# Design review: a nanobody against a bacterial nucleotidyltransferase-domain protein

The starting design was a nanobody (VHH) set against a mostly helical face of a bacterial polymerase beta nucleotidyltransferase domain-containing protein. All structures and binding effects described here were computed, and only experiments could confirm them.

Target sequence: MRWNSMSPDEAPLQKRLAAIFSDTPGLCFAVLVGSRATGAASSSSDWDVALQWAKPGLDMDTLACEERLRERLAHALECSLESVDLINLSSAGLAMRAAVAEEGVPLYGDAELAWFHFLSRTWRELEQWQWEREHHAA

Starting nanobody: ELQLVESGGGLVQAGGSLTVSCAASGFKKKGHMSGWSRQAPGKERELVAYIQISGTKAYEDTVKGRFTISRDNAKNTLYLQMNSLKPEDTAMYYCARMDVGGDLGVYWGQGTQVTVSG

Predicted starting complex, target first:
């Protein structure tokens, strides 16, 4: 089931998820990724959600917020905690960030400056990475 | 061979409109992530508008409401419609596509110049 192929039965869930994200302190945006974002999902597929926190880096308050968010999402999605995979974009590798930029389906915060800045940074880093591969002697 | 060719740039007066386009060839997937960047003299290239494979759009703050990105997948062509142009929009405009399939890659063209006078 693809998120942006919305049916009437899916609209209440979309609103519930948006409310959960908007109630999450320090969250800039949330993006659905993986098979559920590309339309390749089965009913047993994980829910992969990429997150951008306002405070970059690792701290206990952010980790606690992330675990509480996982619990709320699992409840709203009617799935197990283990079926919800949260990805912190501040610590994610370039390949994951590029996949989010290309294939991700925004769930929350896509009208915000932070989302555009994430796209811009990812684009720039890919340009630099590609240049280094093509011009870096062995 | 992968190619991106921009066209439609030119000289326009402040307050005017212009549409630039980008024709893509040689790409394996339709509906690749696409965007427009611009570079003014002496400045770094900056992302202006972005359209995801799903069709979701994003814009830099200073162009929101004035610029519209769109894509015609059948023609493999990307567009940027620019309205209410200002002198600070003067730049070389580049289209680009991101591919995260087998090999990561960003592909861009040679650019088309947009000059806003007045």
């Amino acid at each position: 089931m693809r998120w942006n192929s919305m049916s009437p039965d899916e609209a209440p869930l979309q609103k519930r998820l948006a409310a959960i994200f908007s109630d999450t302190p320090g969250l800039c945006f949330a993006v659905l990724v993986g098979s559920r974002a590309t339309g390749a999902a089965s009913s047993s597929s994980d829910w992969d959600v990429a997150l951008q926190w306002a405070k970059p880096g690792l701290d206990m308050d952010t980790l606690a917020c992330e675990e509480r968010l996982r619990e709320r999402l699992a409840h709203a999605l009617e799935c197990s905690l283990e079926s919800v995979d949260l990805i912190n974009l501040s610590s994610a590798g370039l390949a994951m960030r590029a996949a989010v930029a290309e294939e991700g389906v925004p769930l929350y915060g896509d009208a915000e400056l932070a989302w555009f800045h994430f796209l811009s940074r990812t684009w720039r880093e890919l340009e630099q990475w590609q240049w280094e591969r093509e011009h870096h002697a062995a | 061979e992968l190619q991106l060719v921009e066209s439609g740039g030119g000289l326009v007066q402040a307050g005017g409109s212009l549409t630039v386009s980008c024709a893509a060839s040689g790409f394996k997937k339709k509906g690749h992530m696409s965007g427009w960047s611009r570079q003014a003299p002496g400045k770094e290239r900056e992302l202006v508008a972005y359209i995801q494979i799903s069709g979701t759009k994003a814009y830099e703050d200073t162009v929101k409401g004035r610029f519209t990105i769109s894509r015609d997948n059948a023609k493999n062509t990307l567009y940027l419609q620019m309205n209410s142009l200002k002198p600070e929009d003067t730049a070389m405009y580049y289209c680009a596509r991101m591919d995260v399939g087998g090999d990561l890659g960003v592909y861009w063209g040679q650019g088309t110049q947009v000059t806003v006078s007045g």

Residues are numbered sequentially along each chain, not by an antibody scheme. The binder's CDR3 lay across two helical stretches, with Ala96, Met98, Val100, Leu104 and Val106 covering a target surface that included Ala98, Trp123, Leu126 and Trp129. CDR1 and CDR2 gathered around target Glu102, which formed a salt bridge with binder Lys29 and a backbone hydrogen bond with binder Ile53. In the framework, Leu47 rested against target Phe116, Leu119, Ser120 and Trp123, while Arg45 paired with target Glu127.

## The target's strand and neighbouring helices

The first variant carried Thr56→Ser in CDR2, where the threonine lay against Pro106 in a short target strand. Predicted binding was essentially unchanged, and the starting design remained the current lead. Serine kept the proline contact without threonine's methyl group, though binder Ile53 lost touch with target Glu103.

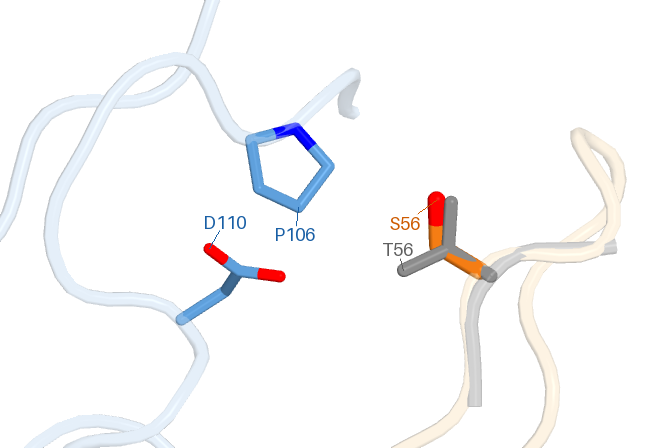
Thr56→Ser near target Pro106 and Asp110, with the old side chain in gray, the new one in orange and target residues in blue. Only one of the repeated predictions is pictured each time, with dashes for its possible hydrogen bonds; the text goes by what most predictions agree on, which may be fewer bonds.

In CDR3, Val106→Asn replaced a residue that sat against target Trp123, Leu126 and Glu127 and hydrogen-bonded through its backbone to Gln130. The variant was predicted to bind far worse and was dropped. It could not be placed reliably on the target, so its contacts were unknown. A polar amide was probably a poor match for the tryptophan and leucine surface.

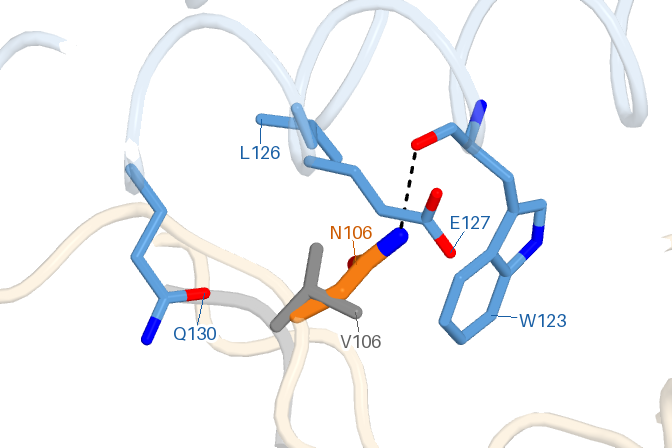
Val106→Asn beside target Trp123, Leu126, Glu127 and Gln130.

Three binder changes then came together: Met33→Ala, Gln52→Leu and Val106→Ile. Met33 had touched target Glu102, Gln52 had hydrogen-bonded to the target backbone at Val100, Ala101 and Gly104, and Val106 had covered target Trp123, Leu126 and Glu127. Predicted affinity increased, making this the current lead. Ala33 still touched Glu102, Leu52 exchanged the hydrogen bonds for packing against target Ala101, Gly104 and Trp115, and Ile106 kept valine's contacts except Glu127. Nonpolar burial near Trp115 may have helped, but this variant did not separate the changes.

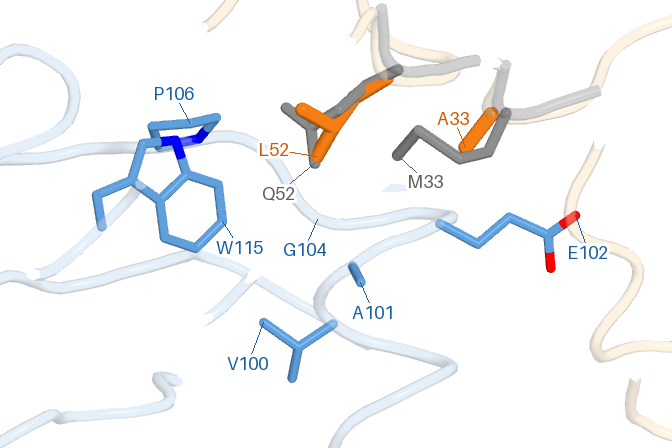
Gln52→Leu and Met33→Ala with target Val100, Ala101, Glu102, Gly104, Pro106 and Trp115.

Thr56→Ser was tried again on this background, where the binder's threonine still met target Pro106. This time it was predicted to be helpful and was carried forward. Serine again held the proline, while binder Leu47 lost contact with target Leu119 and binder Met98 with target Trp123. These contacts did not explain the gain, but the two results suggested that the effect depended on the surrounding sequence.

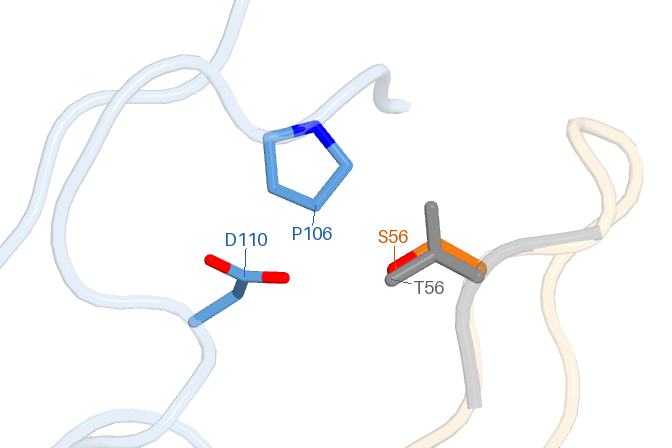
Thr56→Ser alongside target Pro106 and Asp110.

Ser56→Gly removed the binder side chain that lay on target Pro106. The variant ranked about level with the current lead, so serine stayed. Glycine made no lasting contact with the target, and binder Met98 picked up target Ala98. The proline contact apparently contributed little, or its loss was offset.

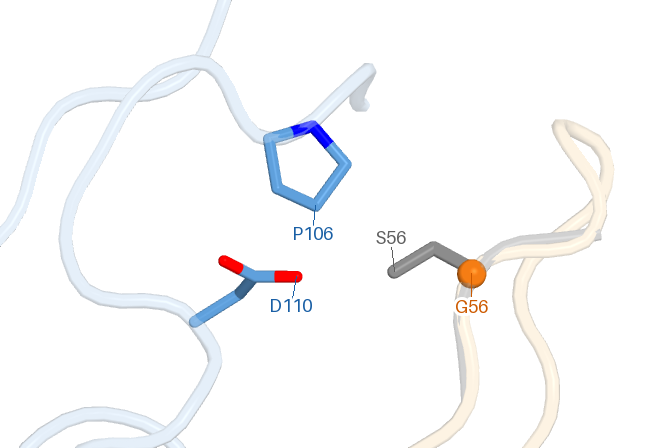
Ser56→Gly near target Pro106 and Asp110.

## CDR2 and the surface from Ala101 to Trp123 of the target

Another variant combined Gly35→Pro, Tyr50→Ala and Ile53→Val. Binder Gly35 had only grazed target Trp123, while Tyr50 had covered target Ala101, Leu119 and Trp123 and hydrogen-bonded to the Ala101 backbone. Ile53 had held target Glu102 through packing and a backbone bond. Predicted binding was reduced, and none of the changes was kept. Pro35 reached Trp123, and Val53 retained its hold on Glu102 while adding target Glu103. However, Ala50 had no stable contact, and binder Ala96 and Trp108 both came off Trp123. Poorer coverage of that tryptophan was a plausible cause, though no single change could be blamed.

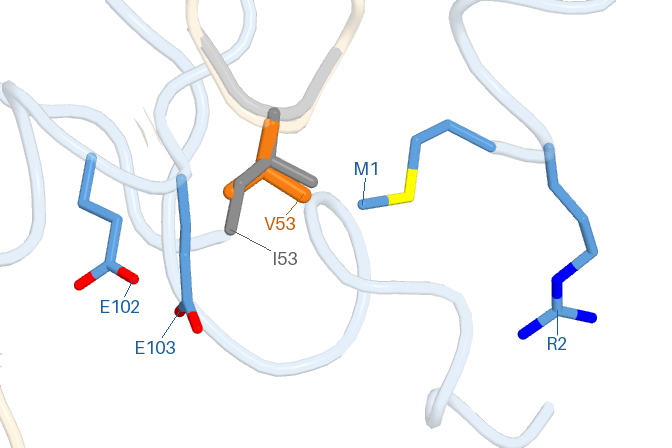
Ile53→Val with target Met1, Arg2, Glu102 and Glu103.

Leu52→Phe put an aromatic ring where the binder's leucine met target Ala101, Gly104 and Trp115. Predicted affinity decreased sharply, and leucine was retained. Phenylalanine touched target Pro106, Trp115 and Leu119, and the backbone hydrogen bond between binder Ile53 and target Glu102 disappeared. The larger, stiffer side chain may have levered CDR2 away from the target backbone.

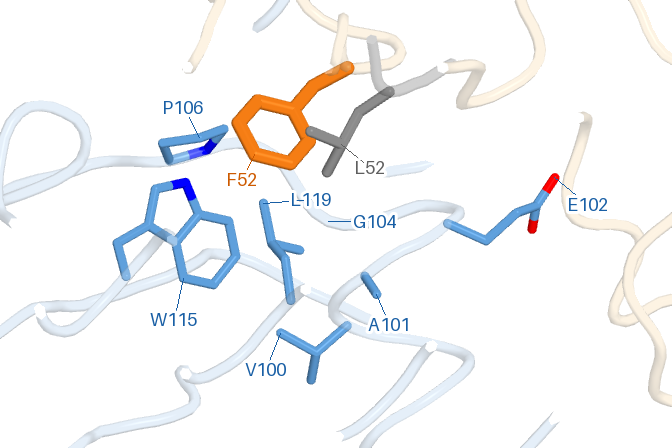
Leu52→Phe among target residues including Ala101, Glu102, Gly104, Pro106, Trp115 and Leu119.

## CDR3 on the target's C-terminal helix

Ile106→Val restored the binder's original residue where isoleucine, in the current lead, contacted target Trp123, Leu126 and Glu127 and made a backbone bond to Gln130. The change was predicted to be harmless but offered no gain, so it was not adopted. Valine kept all of these contacts except Glu127. This suggested that the earlier three-change variant owed its advantage mainly to Ala33, Leu52 or both.

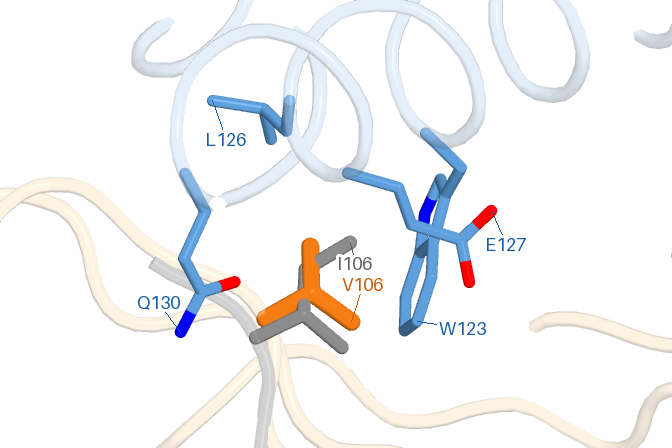
Ile106→Val against target Trp123, Leu126, Glu127 and Gln130.

Ile106→Leu moved the branch point of the same binder side chain on the same patch. Predicted binding was about the same, and isoleucine stayed. Leucine reproduced its contacts, while a backbone hydrogen bond to target Arg133 passed from binder Leu104 to Asp103. The site seemed to accept these aliphatic shapes equally well.

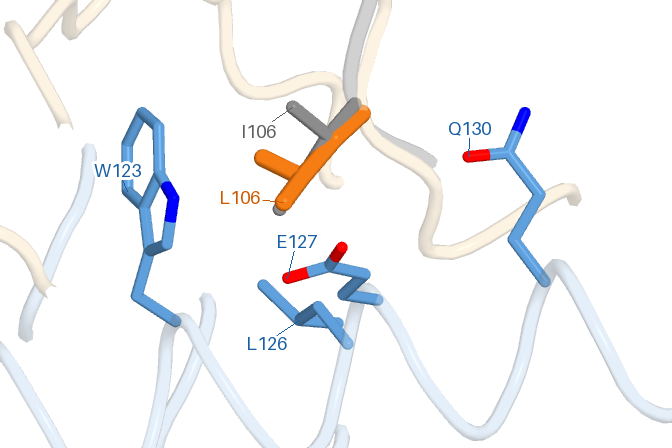
Ile106→Leu against target Trp123, Leu126, Glu127 and Gln130.

## The CDR1 and CDR2 loops

Gly31→Asp added a charged side chain at a CDR1 position with no persistent target contact. The variant ranked higher and became the current lead. Aspartate made no lasting contact either, although a salt bridge appeared elsewhere, between binder Glu44 and target Arg124. Direct contacts did not explain the result; replacing a flexible glycine may have steadied the loop.

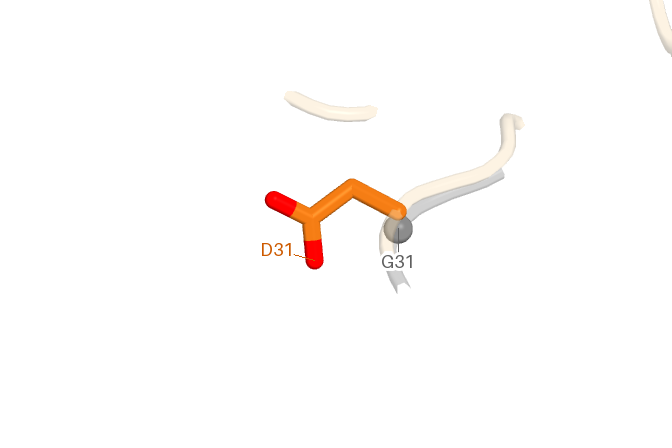
Gly31→Asp, with no target residue close enough to be drawn.

Ala33→Leu, Leu52→Tyr and Ile53→Tyr were made together. Binder Ala33 and Ile53 had both touched target Glu102, and Leu52 had sat against target Ala101, Gly104 and Trp115. Predicted binding was greatly reduced, and the set was discarded. No dependable bound arrangement emerged. Enlarging all three side chains may have crowded this area, in keeping with the phenylalanine result at position 52, but their separate effects were unknown.

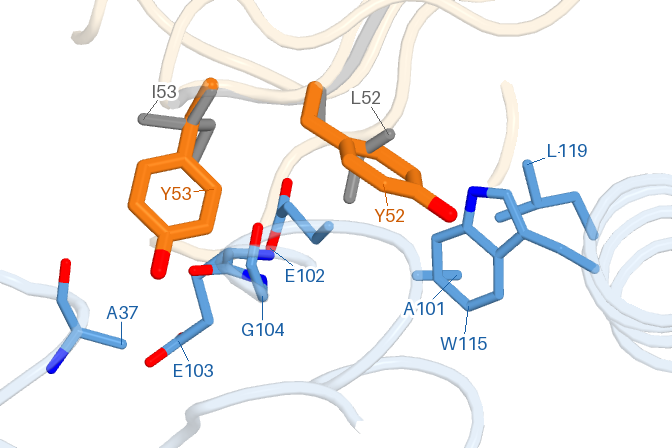
Ile53→Tyr and Leu52→Tyr laid onto the earlier design's pose, near target residues including Ala101, Glu102, Glu103 and Trp115.

## Around the target's Trp123

Binder Ile106→Tyr changed the residue lying on target Trp123 and Leu126, with its backbone bonded to Gln130. This variant ranked lower and was set aside. Tyrosine hydrogen-bonded to Trp123 and packed against it, Leu126 and Glu127, but the Gln130 bond was gone. Binder Glu44, Leu104 and Trp108 also lost their respective contacts with target Arg124, Arg133 and Trp123. Fitting the ring probably disturbed a seating that valine, isoleucine and leucine all allowed.

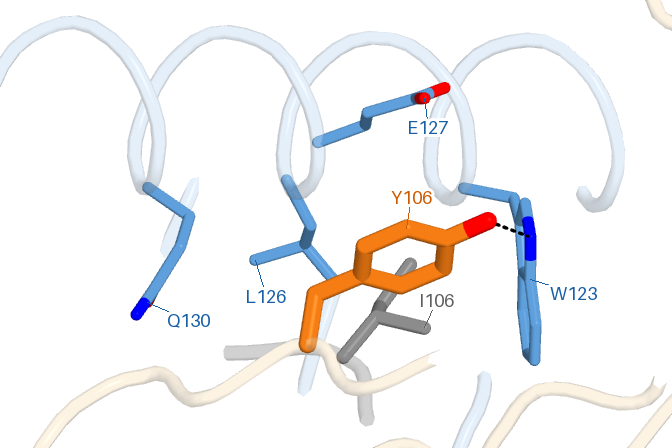
Ile106→Tyr beside target Trp123, Leu126, Glu127 and Gln130.

Tyr50→Asp replaced the CDR2 ring that covered target Ala101, Leu119 and Trp123 and hydrogen-bonded to the Ala101 backbone. The variant was predicted to bind better and took over as the current lead. Aspartate still touched Leu119 and Trp123 and formed a hydrogen bond with the tryptophan, whose indole NH is a natural partner for a carboxylate. Binder Ala33 gained a backbone bond to target Glu102 and binder Leu52 reached Leu119, although the Glu44 salt bridge was among the contacts lost. A short side chain that still engaged Trp123, as alanine had not, may have let the neighbouring residues settle closer.

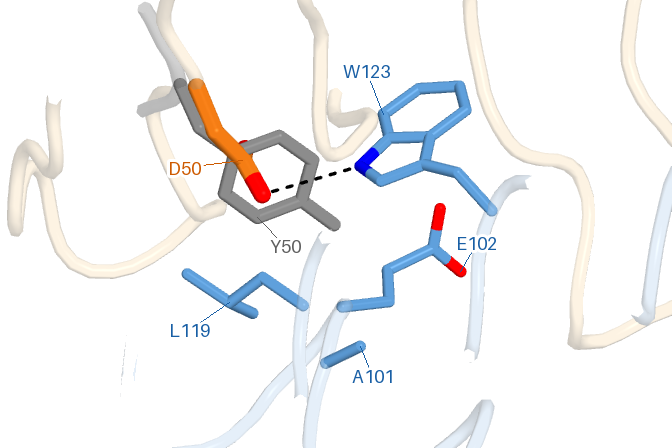
Tyr50→Asp with target Ala101, Glu102, Leu119 and Trp123.

## The target's Glu102 and its helix

Ser34→Arg, Ile53→Trp and Leu104→Phe altered all three CDRs. Ser34 had brushed target Trp123, Ile53 had held target Glu102, and Leu104 had lain on target Ala95, Leu126 and Trp129 with a backbone bond to Arg133. The combination was predicted to be harmful and was not kept. Arg34 bonded to the target's Ala101 backbone and lay against Trp123, while Phe104 added target Leu94 and Ala98 but lost Arg133. Trp53 made only glancing contacts, and binder Lys29 and Ala33 both released Glu102. The losses around that glutamate may have outweighed the new packing, though the responsible change was not isolated.

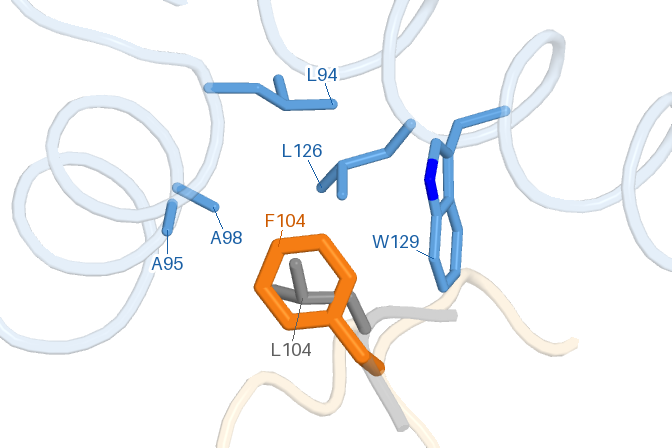
Leu104→Phe among target Leu94, Ala95, Ala98, Leu126 and Trp129.

Lys29→Ile changed the CDR1 residue that formed a salt bridge with target Glu102. Predicted affinity decreased steeply, so lysine stayed. The variant had no trustworthy placement on the target. A likely reason was that isoleucine offered the carboxylate neither a positive charge nor a side-chain hydrogen bond.

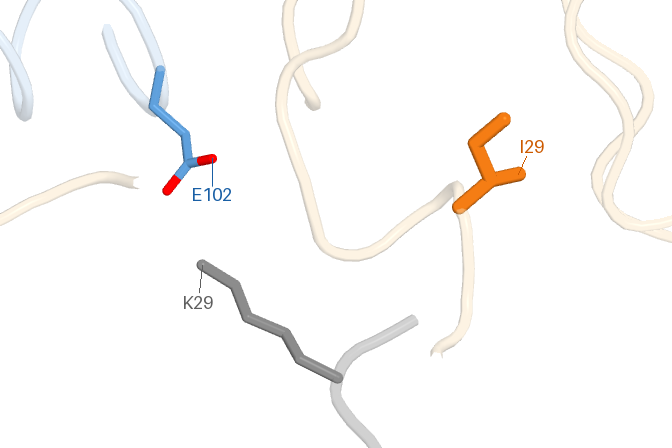
Lys29→Ile laid onto the earlier design's pose, beside target Glu102.

Ile53→Thr introduced a hydroxyl where the binder's isoleucine touched target Glu102 and bonded to it backbone to backbone. Predicted binding was effectively unchanged, and the current lead stood. Threonine kept that bond, added another to the Glu102 backbone and touched target Glu103. The Lys29 salt bridge was lost, but binder His32 gained a hydrogen bond to Glu102, suggesting that other polar contacts could compensate.

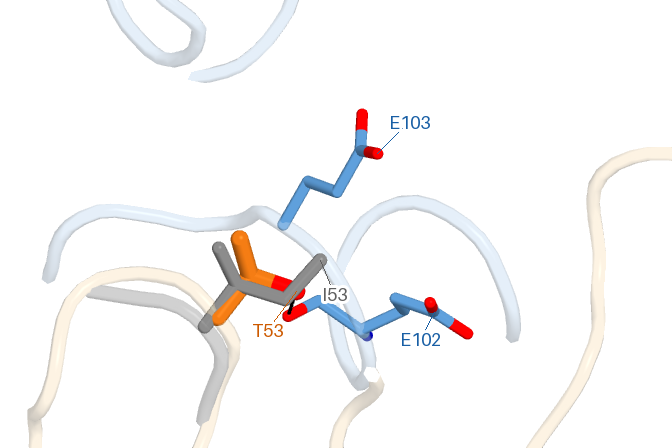
Ile53→Thr with target Glu102 and Glu103.

## The interface as a whole

The best design carried Gly31→Asp, Met33→Ala, Tyr50→Asp, Gln52→Leu, Thr56→Ser and Val106→Ile. It was predicted to bind far better than the starting nanobody, with a confidently modelled interface.

Final sequence: ELQLVESGGGLVQAGGSLTVSCAASGFKKKDHASGWSRQAPGKERELVADILISGSKAYEDTVKGRFTISRDNAKNTLYLQMNSLKPEDTAMYYCARMDVGGDLGIYWGQGTQVTVSG

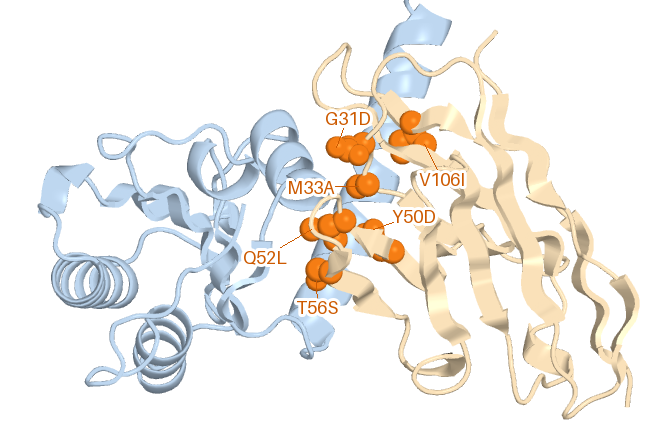
The whole final complex, with the target in pale blue, the binder in pale orange and side chains that differ from the start as orange spheres.

The predictions favored a binder that gave target Glu102 polar partners while covering the nonpolar surface around target Trp123. At the glutamate, that meant lysine at binder position 29 and backbone hydrogen bonds from positions 33, 53 and 100, with isoleucine or threonine serving at 53. On the nonpolar surface, it meant leucine at binder position 52, aspartate at 50 to bond with the tryptophan, and valine, isoleucine or leucine at 106. Binder Leu47, Met98 and Leu104 completed the packing and Arg45 paired with target Glu127, though none was varied alone. Aspartate at binder position 31 and a small residue at 56 were also favored, for less clear reasons.

The predictions disfavored phenylalanine at binder position 52, asparagine or tyrosine at 106, isoleucine at 29, and combinations that placed bulky aromatics at 53. Larger side chains often made new contacts, yet ranked lower when the backbone hydrogen bonds to target Glu102 or Gln130 were lost along the way.